Scientist: The target is a Mycobacteriales toxin: MTVSRYTVNITSTARKELAKIVRANAQLGKQLGSAIDALADNPRPHGCKKLQSVEGYRIRVREYRVLYTVSDAAITVQVFRVSKRGAAY

The starting binder is a nanobody: EVQVVESGGGLVQPGGSLRLSCAASGFSSSSFILRMGWYRQAPGNQHERVAIIRSDGSTYYPDSVKGRFTISRDNAKNTGYLQMNSLKSEDTAVYYCATKHFDSNFYIYEYWGQGTQVTVSS

A model of the two together, with the target as the first chain:
């Protein structure tokens, strides 16, 4: 793996969710950021699940889920939610 | 304002060692580095990833350098290091440090240094 494969974008909603998490727990915010960054190398990592009712996938980091879409045509990942596990999709 | 500066390159004999440094500065107080990486390019070749360290401490090395090169990071100084041991002539290249980070608004940015020459020659 020599070059990042995908561009990762983060929606304004997901950025606001991340900001709250970082303010409350900077280390957890870094873990979430690292997992989001890793999607640029592999947008469908082990442990990801395809969402049932909407287009996209989720990965888990501690008690949080990162919800994102993948466009292979545009070579883009878009993170659209970051929320605690057990919250509605 | 964000700067990435490499240092530590030079001329070394085969079998020798070098330590490269990568200093990243100019970040806001609420931004953070997601990954630091070393890439190299010899004349006529593509950029090759040499070493990556992510914010969780996980690393990546291609087979061409695995066991010989070690990436590390000093988060307090926003500085990364590449320890290169058992150097070979095929390691001759310009080495670039690159960083990827969140800014204070959670936009992702990438920054590249200007490169430092490593020459392995008898």
């Amino acid at each position: 793996m020599t070059v990042s494969r995908y561009t990762v974008n983060i929606t304004s909603t997901a950025r606001k969710e991340l900001a709250k998490i970082v303010r409350a727990n900077a280390q957890l915010g870094k873990q979430l950021g690292s997992a989001i960054d890793a999607l640029a190398d592999n947008p469908r990592p082990h442990g990801c699940k395809k969402l049932q009712s909407v287009e996209g996938y989720r990965i888990r980091v501690r008690e949080y889920r990162v919800l994102y879409t993948v466009s292979d045509a545009a070579i883009t990942v878009q993170v659209f939610r970051v929320s605690k596990r057990g919250a509605a999709y | 304002e964000v700067q990435v500066v490499e240092s530590g390159g030079g001329l070394v004999q085969p079998g020798g060692s070098l330590r490269l440094s990568c200093a990243a500065s100019g970040f806001s107080s609420s931004s953070f580095i997601l990954r630091m990486g070393w890439y190299r390019q010899a004349p006529g070749n593509q950029h090759e990833r040499v070493a990556i360290i992510r914010s969780d401490g996980s690393t990546y090395y291609p087979d061409s350098v695995k066991g010989r090169f070690t990436i590390s990071r000093d988060n307090a100084k926003n500085t990364g290091y590449l320890q290169m041991n058992s150097l070979k002539s095929e390691d001759t290249a310009v080495y670039y440090c690159a960083t990827k980070h969140f800014d204070s608004n959670f936009y992702i940015y990438e920054y590249w240094g200007q490169g430092t020459q490593v020459t392995v020659s008898s």

Numbering each chain sequentially, how does it sit?

Colleague: All structures and binding effects here are computed, not measured. Binder R35, R54 and K100 form salt bridges with the target's acidic patch, D37 and D41. Binder F106 lies against target R15, L18, A19 and V22 on a helix, while binder F102 and I108 cover a strand at target I10.

Scientist: The first trial is F32→W, in CDR1, where phenylalanine touches target K30. What is the predicted effect on binding?

Colleague: Improvement. Tryptophan keeps that contact, and the pose shifts, bringing binder W112 against target M1 and V3, so the benefit may be indirect. This becomes the working design.

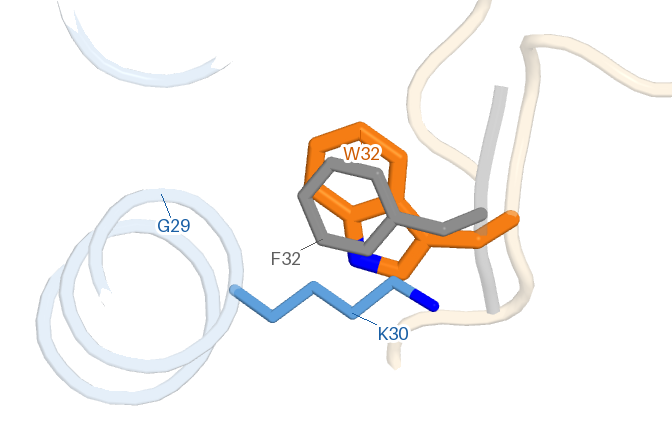
F32→W near target G29 and K30, with the old side chain gray, the new one orange and target residues blue. Throughout, dashed lines are the polar contacts of just the one model drawn; the description keeps to bonds found in a majority of the models.

Scientist: In I33→F + S104→A + Y107→K, only the tyrosine has a steady partner, packing and hydrogen bonding with target R15. Is predicted binding better, worse or the same?

Colleague: Better, and all three carry forward. Binder K107 keeps the packing without the hydrogen bond, and binder R54 gains a salt bridge to target D37. No single mutation can take the credit.

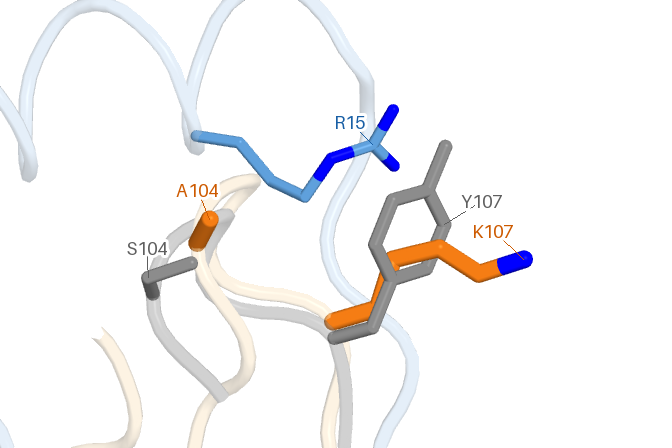
Y107→K and S104→A, with target R15.

Scientist: R35→Y replaces the CDR1 arginine that pairs with target D37 and D41. Which way does modelled binding move?

Colleague: Sharply downward. No reliable pose emerges, probably because neutral tyrosine cannot replace a positive charge between two carboxylates.

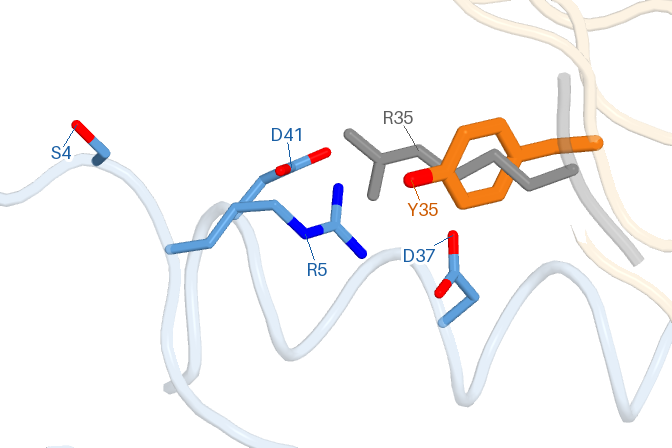
R35→Y, with target S4, R5, D37 and D41.

Scientist: F106→L changes the CDR3 ring lying on target R15, L18, A19 and V22. Predicted verdict?

Colleague: Detrimental. Leucine keeps the other partners but loses target V22, suggesting it is too small to span this patch.

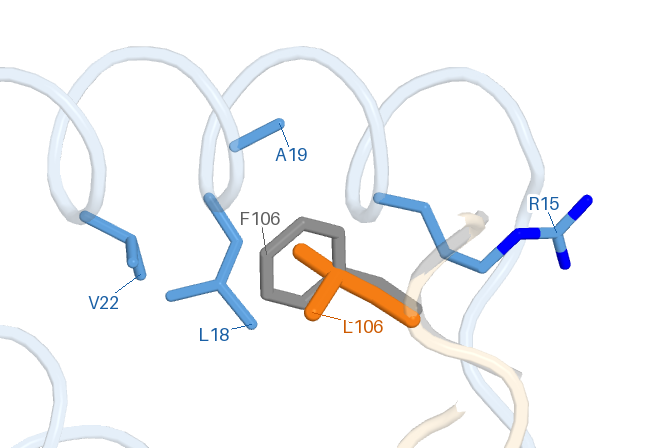
F106→L, with target R15, L18, A19 and V22.

Scientist: Next is W32→I + L34→Q + K107→W. Tryptophan now touches target V22, G29 and K30, leucine target G33, and lysine target R15. The predicted consequence, briefly?

Colleague: A steep decline. The binder cannot be placed with confidence. Weaker nonpolar packing from CDR1 might contribute, but the mutations are not separated.

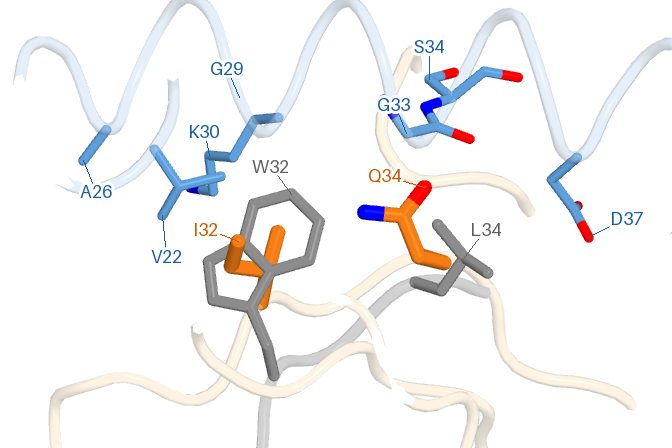
W32→I and L34→Q, with target V22, G29, K30 and G33.

Scientist: W32→F + F106→Y changes the rings on target V22, G29 and K30 and on the target's R15 helix. Is binding expected to be better, worse or unchanged?

Colleague: Better, making this the working design. Both rings keep their partners, and binder H47 gains target M1. The contacts do not clearly explain the gain, and neither mutation is isolated.

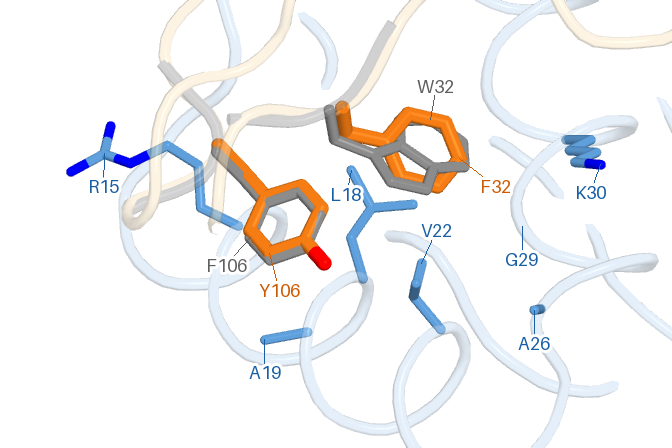
F106→Y and W32→F, with target R15, L18, A19, V22, G29 and K30.

Scientist: In H101→Y + Y106→F + E110→D, histidine has no steady partner, tyrosine covers the target's R15 helix, and glutamate grazes target M1 to V3. Where does predicted binding go?

Colleague: Far downward. The pose shifts, with binder F106 leaving target R15 and A19 for I10 and G33. Neither other new residue makes steady contact. The ring's relocation may be the cost.

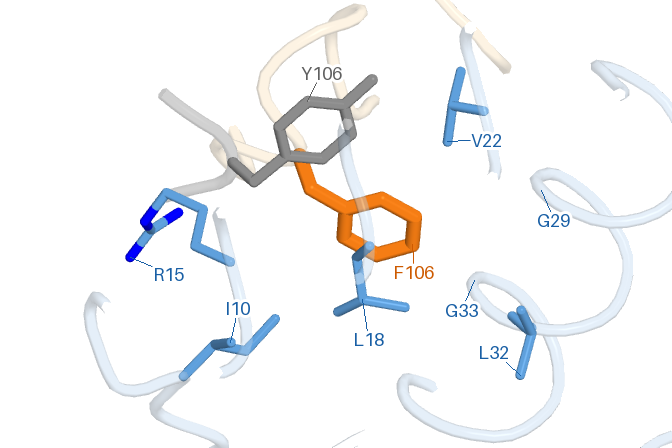
Y106→F, with target I10, R15, L18, V22 and G33.

Scientist: R54→G + K100→G + Y106→Q replaces two salt-bridge partners of target D37 and the ring on the target's R15 helix. What is the computed verdict?

Colleague: Strongly detrimental, with no dependable pose. Removing charge pairing and aromatic packing together probably leaves too little to anchor the binder.

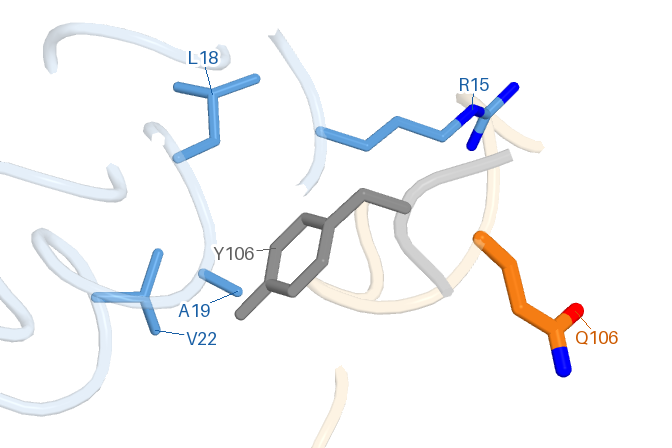
Y106→Q, with target R15, L18, A19 and V22.

Scientist: N105→G + Y106→F + E110→D alters a residue with a backbone hydrogen bond to target R15, the ring beside it, and the glutamate skimming the target's N-terminus. Sum up the predicted effect.

Colleague: A large decline. Glycine only brushes the helix, aspartate has no steady partner, and binder R35 loses its bridge to target D41. Binder F106 again moves toward target I10 and G33, so the recurring pair Y106→F + E110→D may drive the shift.

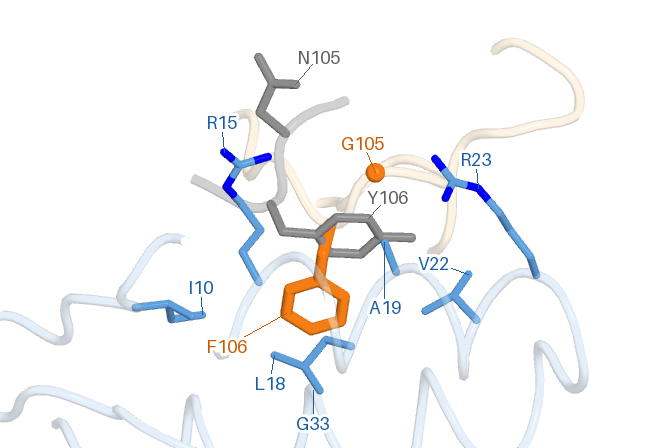
Y106→F and N105→G, with target I10, R15, V22 and G33.

Scientist: Consider S55→D + D56→S + I108→L. In CDR2, serine hydrogen bonds to the backbone of target K30 and S34, and aspartate to target S34. Isoleucine touches target V8. Is the prediction better, worse or the same?

Colleague: Much worse. Leucine keeps target V8, but the pose shifts and both CDR2 residues disengage. Their hydrogen bonds probably depend on exact placement. Binder R35 and K100 also approach target R5, a like charge.

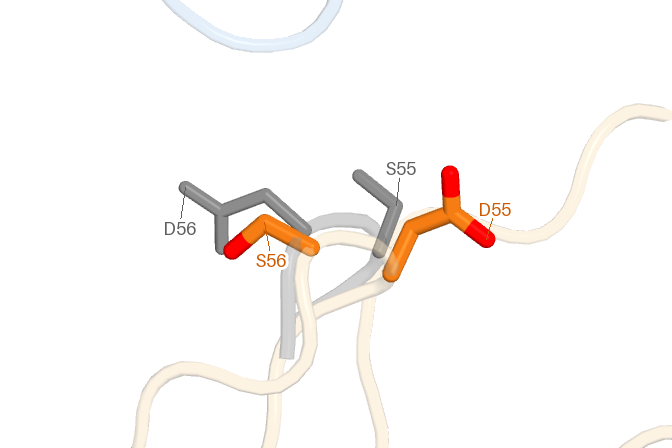
S55→D and D56→S, with the old binder laid onto the new pose and no target residue near enough to draw.

Scientist: With R54→V + S55→Y + E110→F, the old residues respectively bridge target D37 and D41, bond to the target backbone, and graze its N-terminus. Which direction does modelled binding take?

Colleague: Steeply downward. Tyrosine rests on target K30, Q31 and S34, and phenylalanine on target V3, but valine scarcely reaches target S34. The added packing apparently cannot repay the lost polar bonds.

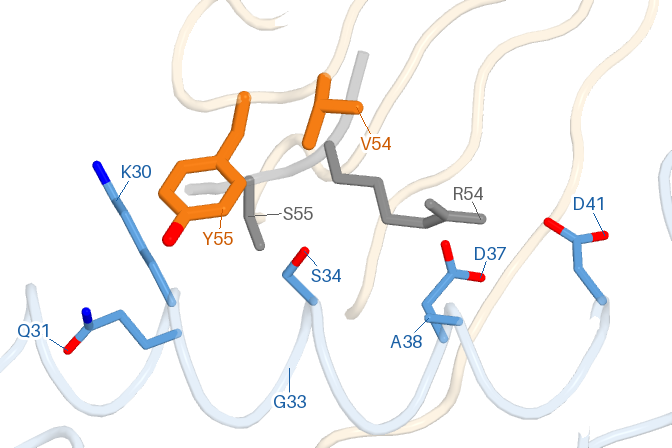
S55→Y and R54→V, with target K30, Q31, S34, D37 and D41.

Scientist: Y106→E changes just the ring on target R15, L18, A19 and V22. What verdict is predicted?

Colleague: Highly detrimental, and no convincing pose remains. Glutamate could in principle pair with target R15, but this largely nonpolar patch seems to need a broad, uncharged side chain.

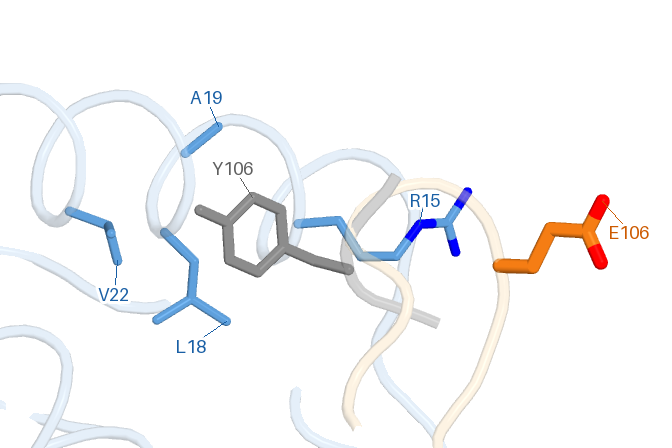
Y106→E laid onto the earlier pose, with target R15, L18, A19 and V22.

Scientist: F32→Y + R54→L changes the ring on target V22, G29 and K30 and an arginine bridging target D37 and D41. A verdict on the prediction?

Colleague: Decline. In a shifted pose, tyrosine loses target G29 and leucine touches only target A38. The missing salt bridges are a plausible cause, though binder S55 also loses its bonds to the target backbone.

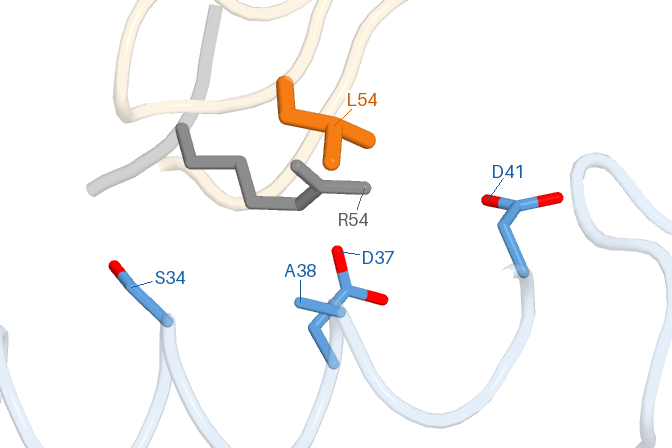
R54→L, with target S34, D37, A38 and D41.

Scientist: N105→Q lengthens the residue with a backbone hydrogen bond to target R15. Is it predicted to bind better, worse or the same?

Colleague: About the same, so the working design keeps asparagine. The bond persists, presumably because it depends little on the side chain.

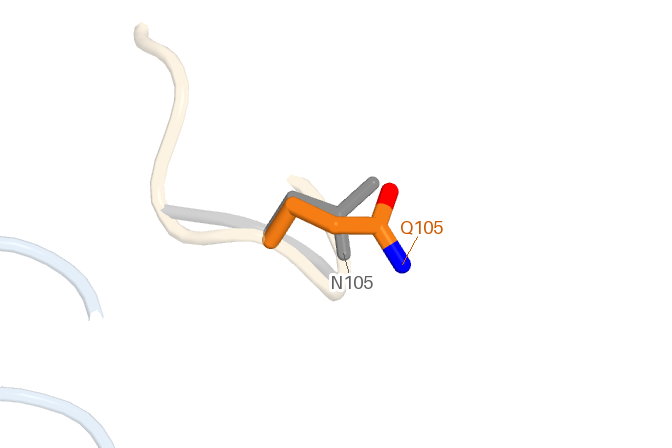
N105→Q, with no target residue near enough to draw.

Scientist: In F32→L + K107→W, phenylalanine sits on target V22, G29 and K30, and lysine on target R15. Which way is binding expected to move?

Colleague: Far downward. Tryptophan still meets target R15, but leucine merely grazes target V22. Lost aromatic packing in CDR1 may be responsible, although K107→W appears in an earlier steep decline too.

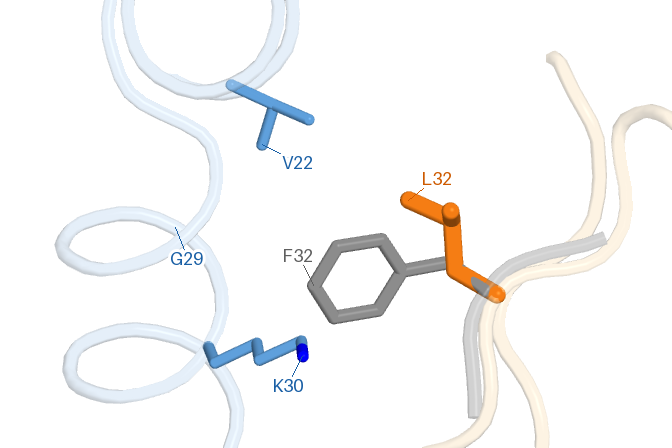
F32→L, with target V22, G29 and K30.

Scientist: K100→N replaces the CDR3 lysine that hydrogen bonds to target S4 and forms a salt bridge with target D37. The modelled verdict?

Colleague: Strongly detrimental. Asparagine hydrogen bonds to target D37, but both original interactions are gone. Lysine's charge and reach both appear to matter.

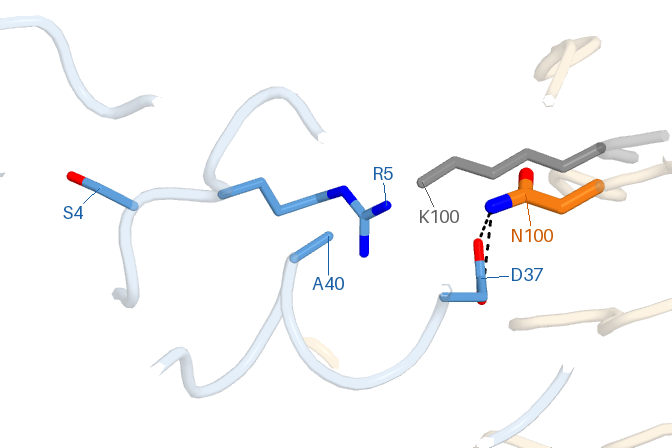
K100→N, with target S4, R5, D37 and A40.

Scientist: Which design is best overall?

Colleague: The working design from the sixth trial, predicted to bind far better than the start, with a confidently modelled interface. It carries I33→F + S104→A + F106→Y + Y107→K, with binder position 32 back to phenylalanine: EVQVVESGGGLVQPGGSLRLSCAASGFSSSSFFLRMGWYRQAPGNQHERVAIIRSDGSTYYPDSVKGRFTISRDNAKNTGYLQMNSLKSEDTAVYYCATKHFDANYKIYEYWGQGTQVTVSS

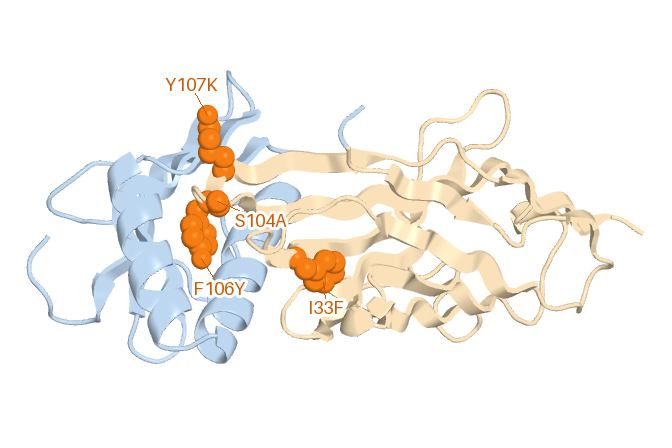
The final complex, with the target pale blue, the binder pale orange and side chains that differ from the start as orange spheres.

Scientist: What does this target want from a binder?

Colleague: The predictions favor long, positive side chains at binder 35, 54 and 100, facing the target's D37 and D41 patch. Single mutations support this at 35 and 100, while the evidence at 54 comes from combinations.

They also favor aromatic rings at binder 106, against the target helix from R15 to V22, and at binder 32, against target V22, G29 and K30. Tyrosine and phenylalanine, respectively, are the best pairing tried. Binder S55 and D56 supply short polar groups for hydrogen bonds around target S34, and binder 105 tolerates glutamine.

They argue against neutralizing those positive residues, swapping the CDR2 polar pair, or replacing either ring with something smaller, and against a negative charge at binder 106.